# Tuning a minibinder against a cyclase domain protein

The target is an adenylate and guanylate cyclase catalytic domain-containing protein from Alphaproteobacteria.

Target sequence: MREQRRLAAIVSADVAGYSRLMGRDESGTLAALKAIRQDVVDPEIAKQGGRIVKTTGDGLLLEFPSVVNAVRSALEVQTAMAGRTADIAEDRRITFRIGINLGDIIVDGGRHLRGRRQRRRPLTGDRPTWRHLHIEPRA

Starting minibinder: MSESEYYKIEFEKDGKRQTLYVAFSDEGGEGTLYIFNDEQASKEAKKPPLPSKEQIEALIEAIKEILE

All structures and effects here come from computational predictions assessed at the binding interface, not from measurements.

## 1. What do Y21A, N37H, K64M and E65Y do to the binder?

Prediction: The effect is negative. These mutations remove a ring from the binder's strand 2, put histidine in a loop and take charges off helix 2. Neither version docks reliably, so contacts cannot explain the result. The starting design remains the reference, the best so far, on which each step builds.

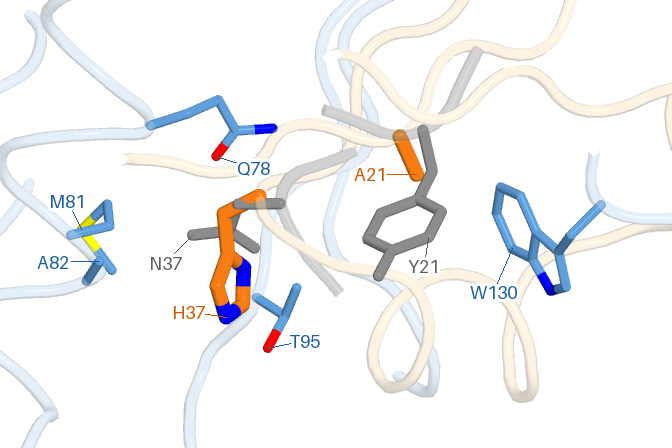
N37H and Y21A near target Q78, M81, A82, T95 and W130, with old side chains gray, new ones orange and target residues blue. Here and below, any dashes link polar atoms that lie close in one sampled model; some don't hold up in repeat predictions, and the text doesn't count them.

## 2. How do E5K and I35V fare?

Prediction: Computed affinity is lower. E5K reverses a loop charge, and I35V shortens a side chain in strand 3. The binder's placement is still uncertain, and both are dropped.

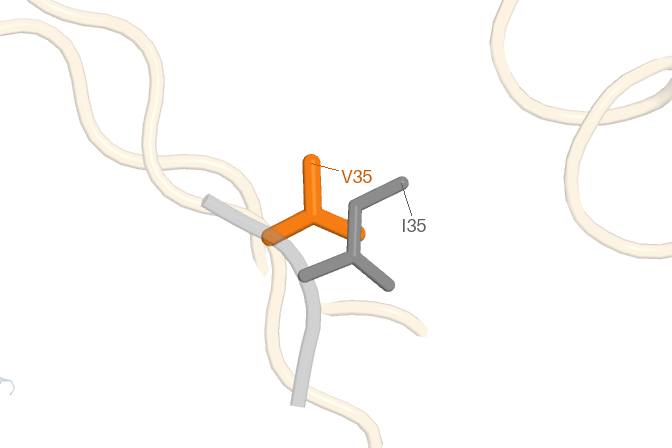
I35V, with the old binder overlaid on the new pose and no target residue near enough to draw.

## 3. What about S2H, Y7E, E10H and T32V?

Prediction: The set is computed to be unfavorable. It alters an early loop, moves a negative charge along strand 1 and removes a hydroxyl from strand 3. There is no dependable binding mode to interpret, and the reference stays.

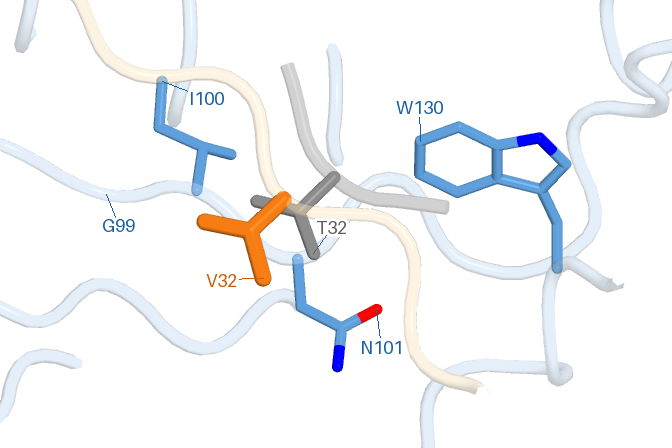
T32V beside target G99, I100, N101 and W130.

## 4. What follows from K8L, N37D, E44D and I66L?

Prediction: The result is a predicted loss. The mutations fall in strand 1, a loop, helix 1 and helix 2, respectively. With docking unresolved, the cause is unknown, and none is kept.

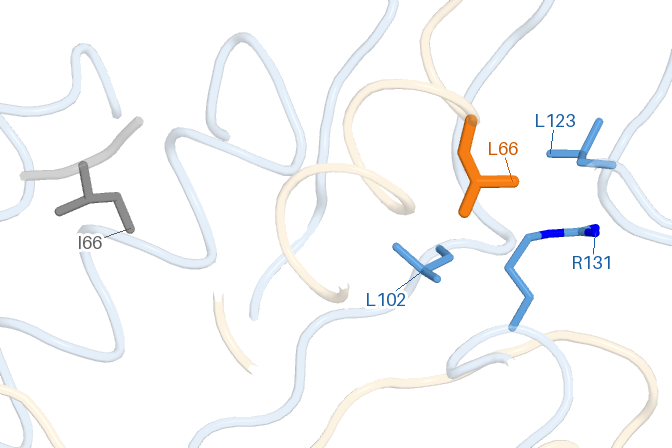
I66L near target L102, L123 and R131, with the old binder overlaid on the new pose.

## 5. What is the effect of S2E, Y6M, P51A and A62I?

Prediction: Together they are predicted to stabilize the complex, and this design becomes the reference.

The binder now has a credible placement. Its M6, in strand 1, rests against target P128 and W130 and forms a backbone hydrogen bond with target R131. In helix 2, I62 meets target V71 and I105, hydrophobic partners suited to isoleucine. In the binder's loops, E2 only grazes target R131 and A51 makes no lasting contact. No single mutation can take the credit.

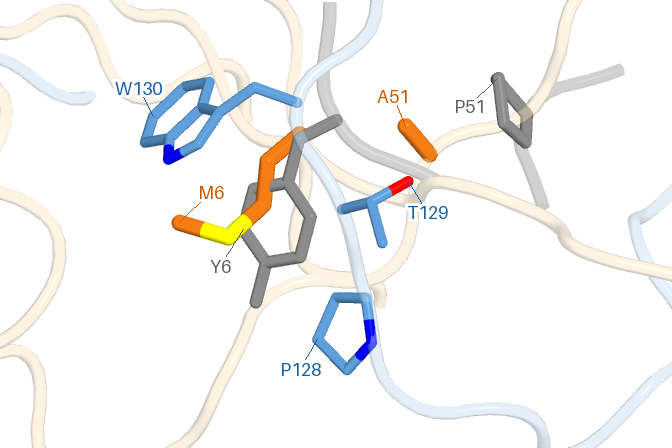
Y6M and P51A with target P128, T129 and W130.

## 6. How does the complex respond to I9E and E54D?

Prediction: The pair is predicted to destabilize it and is discarded. In the reference, I9 of strand 1 lies against target L133 and I135, while E54 of helix 2 has no stable partner. After the change, the binder no longer docks reliably. A charge facing that hydrophobic patch is the likelier cause, though it is not tested alone.

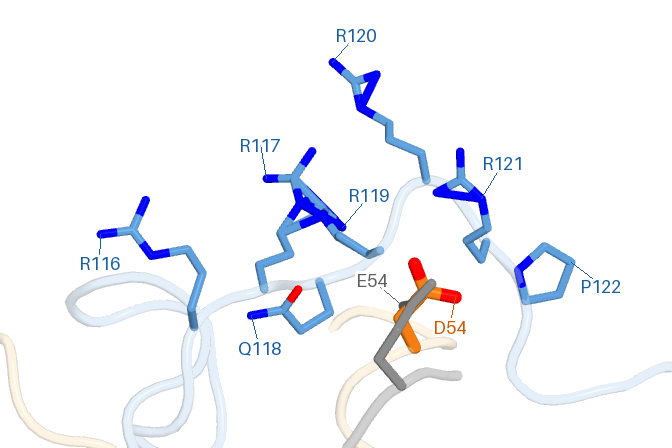
E54D with the target stretch from R116 to P122.

## 7. Where do M6Y, Q18H and I62V lead?

Prediction: Computed affinity is about the same, so the reference stands. Binder Y6 keeps methionine's contacts, and H18 in strand 2 touches target T79 as glutamine does. The pose shifts, and the shorter V62 loses target V71 and I105. This suggests that neither methionine at 6 nor that packing at 62 is essential.

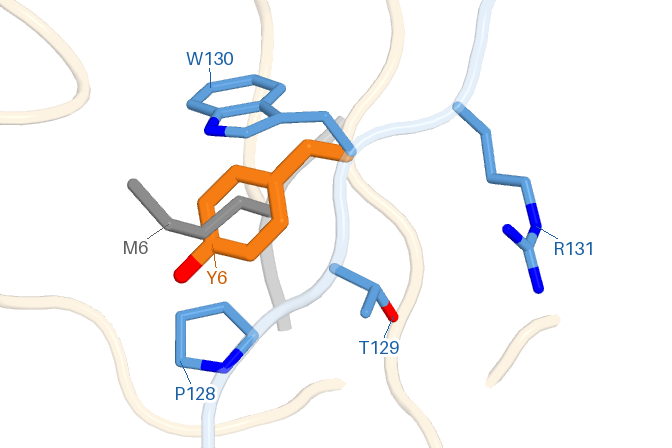
M6Y beside target P128, T129, W130 and R131.

## 8. What happens with S4D and I60K?

Prediction: The computed effect is neutral, and neither is adopted. The binder's loop residue S4 hydrogen bonds to the backbone of target T129 and touches R131, whereas D4 simply leans on T129. In helix 2, K60 retains isoleucine's contacts with target L133 and I135, perhaps because lysine has a long hydrocarbon stem below its charge.

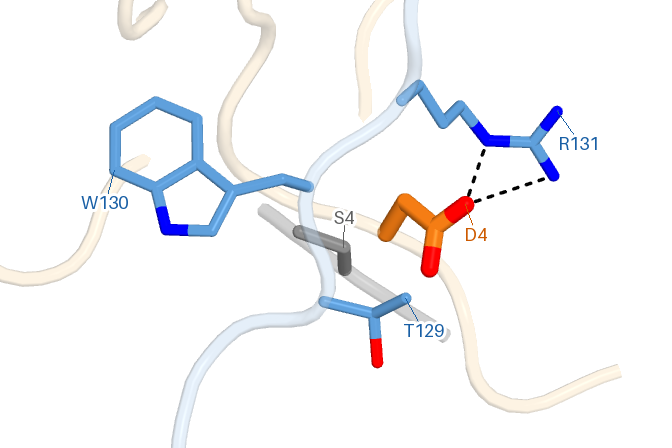
S4D with target T129, W130 and R131.

## 9. What do E10T, A41L and A58I bring?

Prediction: There is no clear predicted gain or loss, and the reference holds. In strand 1, T10 trades glutamate's hydrogen bond to target H132 for one to H134, while its backbone stays paired with target L133 and I135. In helix 1, L41 adds target A16 to alanine's contact with T95. Position 58 in helix 2 remains unengaged. Nearby, binder I63 and K64 lose target L75 and R138, possibly offsetting the added packing.

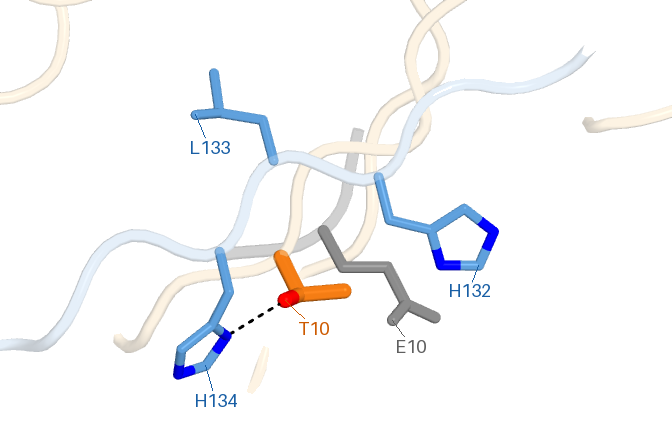
E10T alongside target H132, L133 and H134.

## 10. How do M6W, A41H and A58E compare with the reference?

Prediction: Modelled affinity is roughly level, and the set is left behind. Binder W6 has the same partners as methionine or tyrosine, so this site appears to accept various large side chains. H41 adds a contact with target A16 and a hydrogen bond to R20, while E58 finds no partner. Helix 2 gains some contacts and loses others.

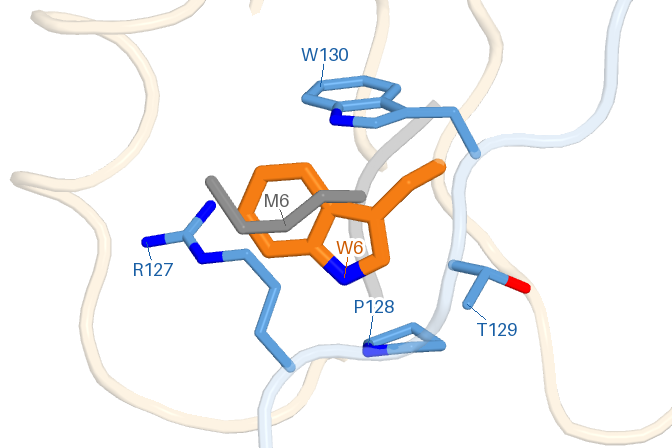
M6W near target R127, P128, T129 and W130.

## 11. What comes of I9L and K46A?

Prediction: They give a large predicted gain, and both enter the reference.

Binder L9 meets target L133 and I135 just as isoleucine does, and loop position 46 has no persistent contact before or after. The pose changes, however: binder F11 reaches target L75 and Q18 hydrogen bonds to target T79, while some contacts with target I100 and L102 disappear. Leucine's different branching may reseat the strand, but the local contacts do not explain so large an effect.

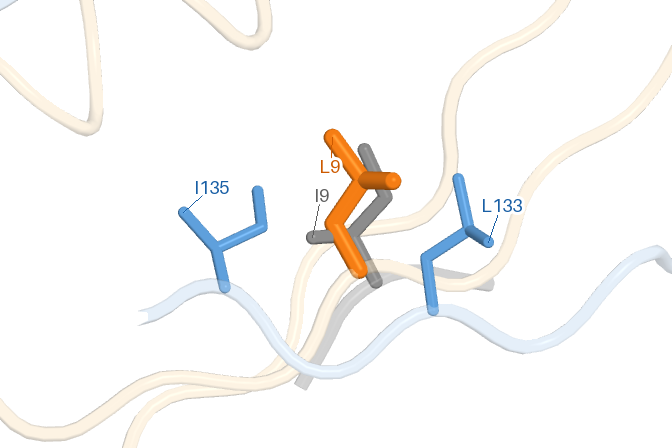
I9L against target L133 and I135.

## 12. What if the binder carries D26I, I56K and E68Q?

Prediction: The computed effect is negative, leaving the reference in place. In a binder loop, D26I exchanges a salt bridge to target R119 for packing against I106. At the binder's tip, Q68 loses glutamate's contact with target R138, and position 56 in helix 2 stays unengaged. As the binder moves, its M6 lets go of target P128, W130 and R131. Losing the salt bridge or that strand contact could account for the result.

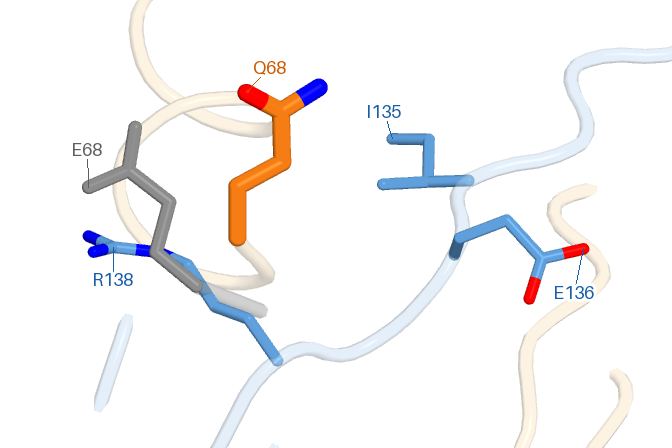
E68Q with target I135, E136 and R138, the old binder superimposed on the new pose.

## 13. How do E10T, Y34F, Q55F and E68Q play out?

Prediction: This combination is computed to be unfavorable and is not retained. In helix 2, Q55 hydrogen bonds to the backbone of target L102. F55 cannot, and instead lies against target L102, I105 and L113. Binder T10 preserves the backbone pairing, F34 in strand 3 keeps target R97 and G99, and Q68 adds a hydrogen bond to target R138. The pose also shifts, taking binder F11 off target L75 and I135. The lost polar bond at 55 is one possible cause.

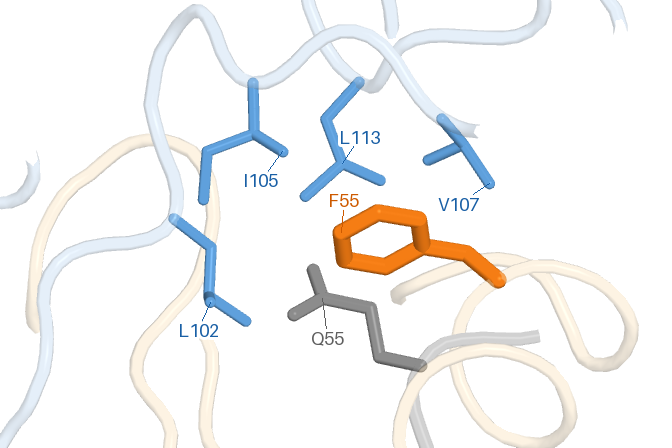
Q55F among target L102, I105, V107 and L113, with the old binder overlaid on the new pose.

## 14. What do Y34F, A41L and E68Q do together?

Prediction: Modelled affinity is much higher, making this the new reference.

Binder A41 only brushes target A16 and T95, whereas the longer L41 settles against both. F34 keeps tyrosine's contacts with target R97 and G99, and Q68 gains a hydrogen bond to target R138. In the adjusted pose, binder K8 meets target W130 and E10 packs against target H134, although L9 loses target I135.

Context seems to matter: A41L is part of a neutral set in step 9, and the other two are part of a predicted loss in step 13.

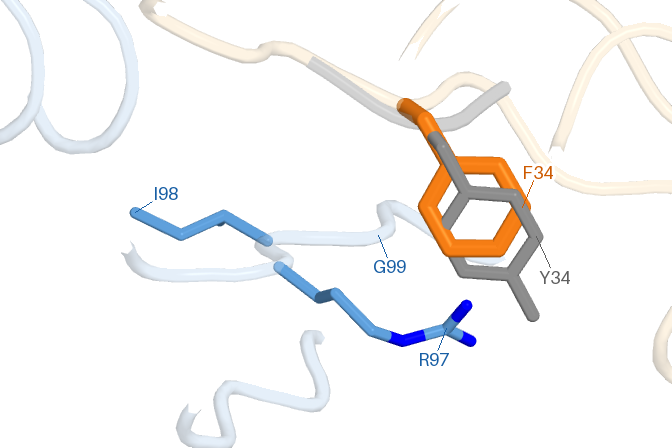
Y34F next to target R97, I98 and G99.

## 15. What results from E10Y, L33F, S52N and L59E?

Prediction: They are expected to destabilize the complex, so the reference is unchanged. Binder Y10 stays backbone-paired but moves its hydrogen bond from target H134 to H132. In strand 3, F33 adds target V71 to leucine's partners, I100 and L102. Loop position 52 remains out of steady contact. In helix 2, E59 still touches target L102, and replacing leucine with a carboxylate beside this nonpolar residue is a plausible cost.

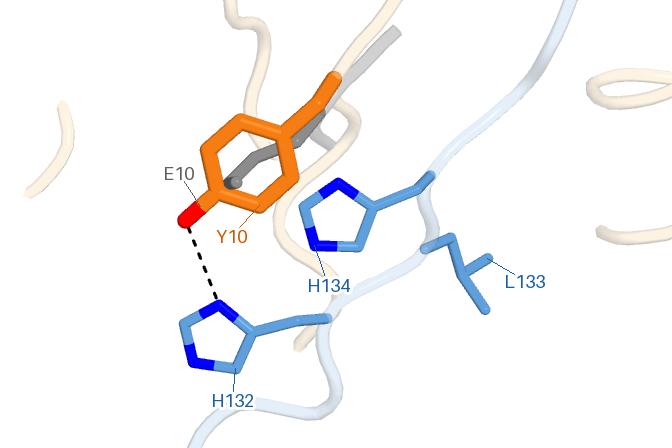
E10Y with target H132, L133 and H134.

## 16. What is the outcome of Y7F, K8Y and F36Q?

Prediction: The computed effect is strongly negative, and all are dropped. In strand 1, F7 and Y8 keep their predecessors' contacts along target W130 to L133. In strand 3, F36 lies against target R97, but Q36 only skims it and its surroundings. Binder F34 also loses R97, and the salt bridge from E27 to that arginine breaks. Aromatic rings suit arginine's flat charged group, so disruption here is the likeliest explanation.

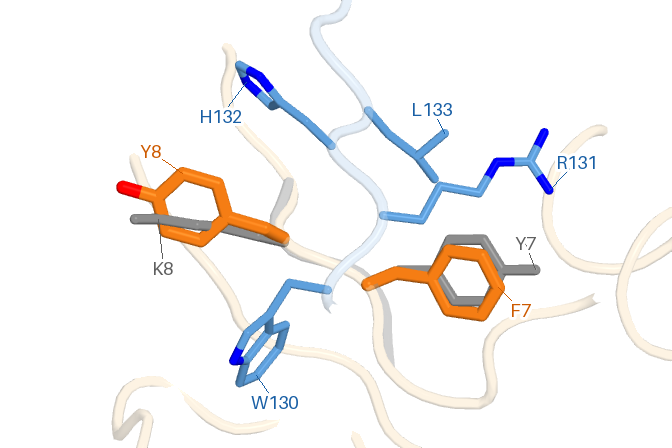
K8Y and Y7F along target W130, R131, H132 and L133.

## 17. How does the design do with L20V, L41W and S42K?

Prediction: Computed affinity is far lower, and the reference stays. In strand 2, the shorter V20 keeps target L75 but loses Q78. In helix 1, W41 gives up target A16 and T95, and K42 loses serine's contact with target W130. The binder repositions, its M6 pairing with target R138 instead of R131. Tryptophan may be too bulky where alanine, leucine and histidine fit, though the other mutations could contribute.

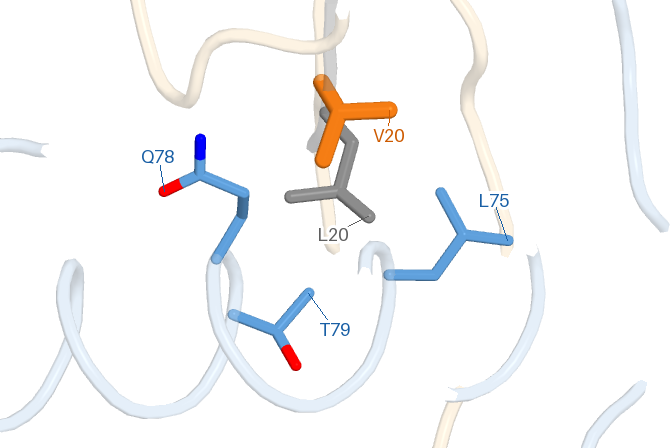
L20V near target L75, Q78 and T79, the old binder superimposed on the new pose.

## What does this target want from a binder?

The best predicted design comes from step 14 and far outranks the start. It carries S2E, Y6M, I9L, Y34F, A41L, K46A, P51A, A62I and E68Q.

Final sequence: MEESEMYKLEFEKDGKRQTLYVAFSDEGGEGTLFIFNDEQLSKEAAKPPLASKEQIEALIEIIKEILQ

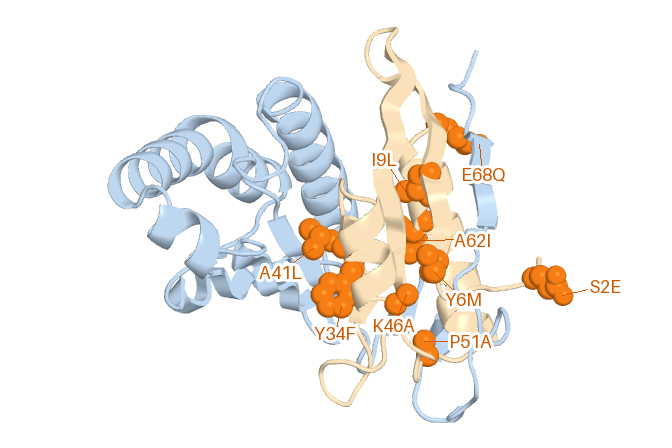
The whole final complex, with the target pale blue, the binder pale orange and side chains that differ from the start as orange spheres.

The predictions favor a binder held by backbone pairing. Its positions 6, 8 and 10 bond to target R131, L133 and I135, while 31, 33 and 35 bond to target L102, I100 and I98.

Around that frame, they favor well-sized hydrophobic side chains: leucine at 9 by target L133, at 20 by L75 and Q78, at 41 by A16 and T95, and at 59 by L102. Target R97 appears best served by aromatic rings at binder 34 and 36 and an acid at 27. Glutamines at 55 and 68 supply hydrogen bonds to target L102 and R138. Position 6 is more forgiving, accepting methionine, tyrosine or tryptophan against target P128 and W130.

Because the mutations come in groups, the cautions are inferences. The predictions lean against acids at binder 9 or 59, losing the ring at 36, phenylalanine at 55, and combining a shorter side chain at 20 with extra bulk at 41 and 42.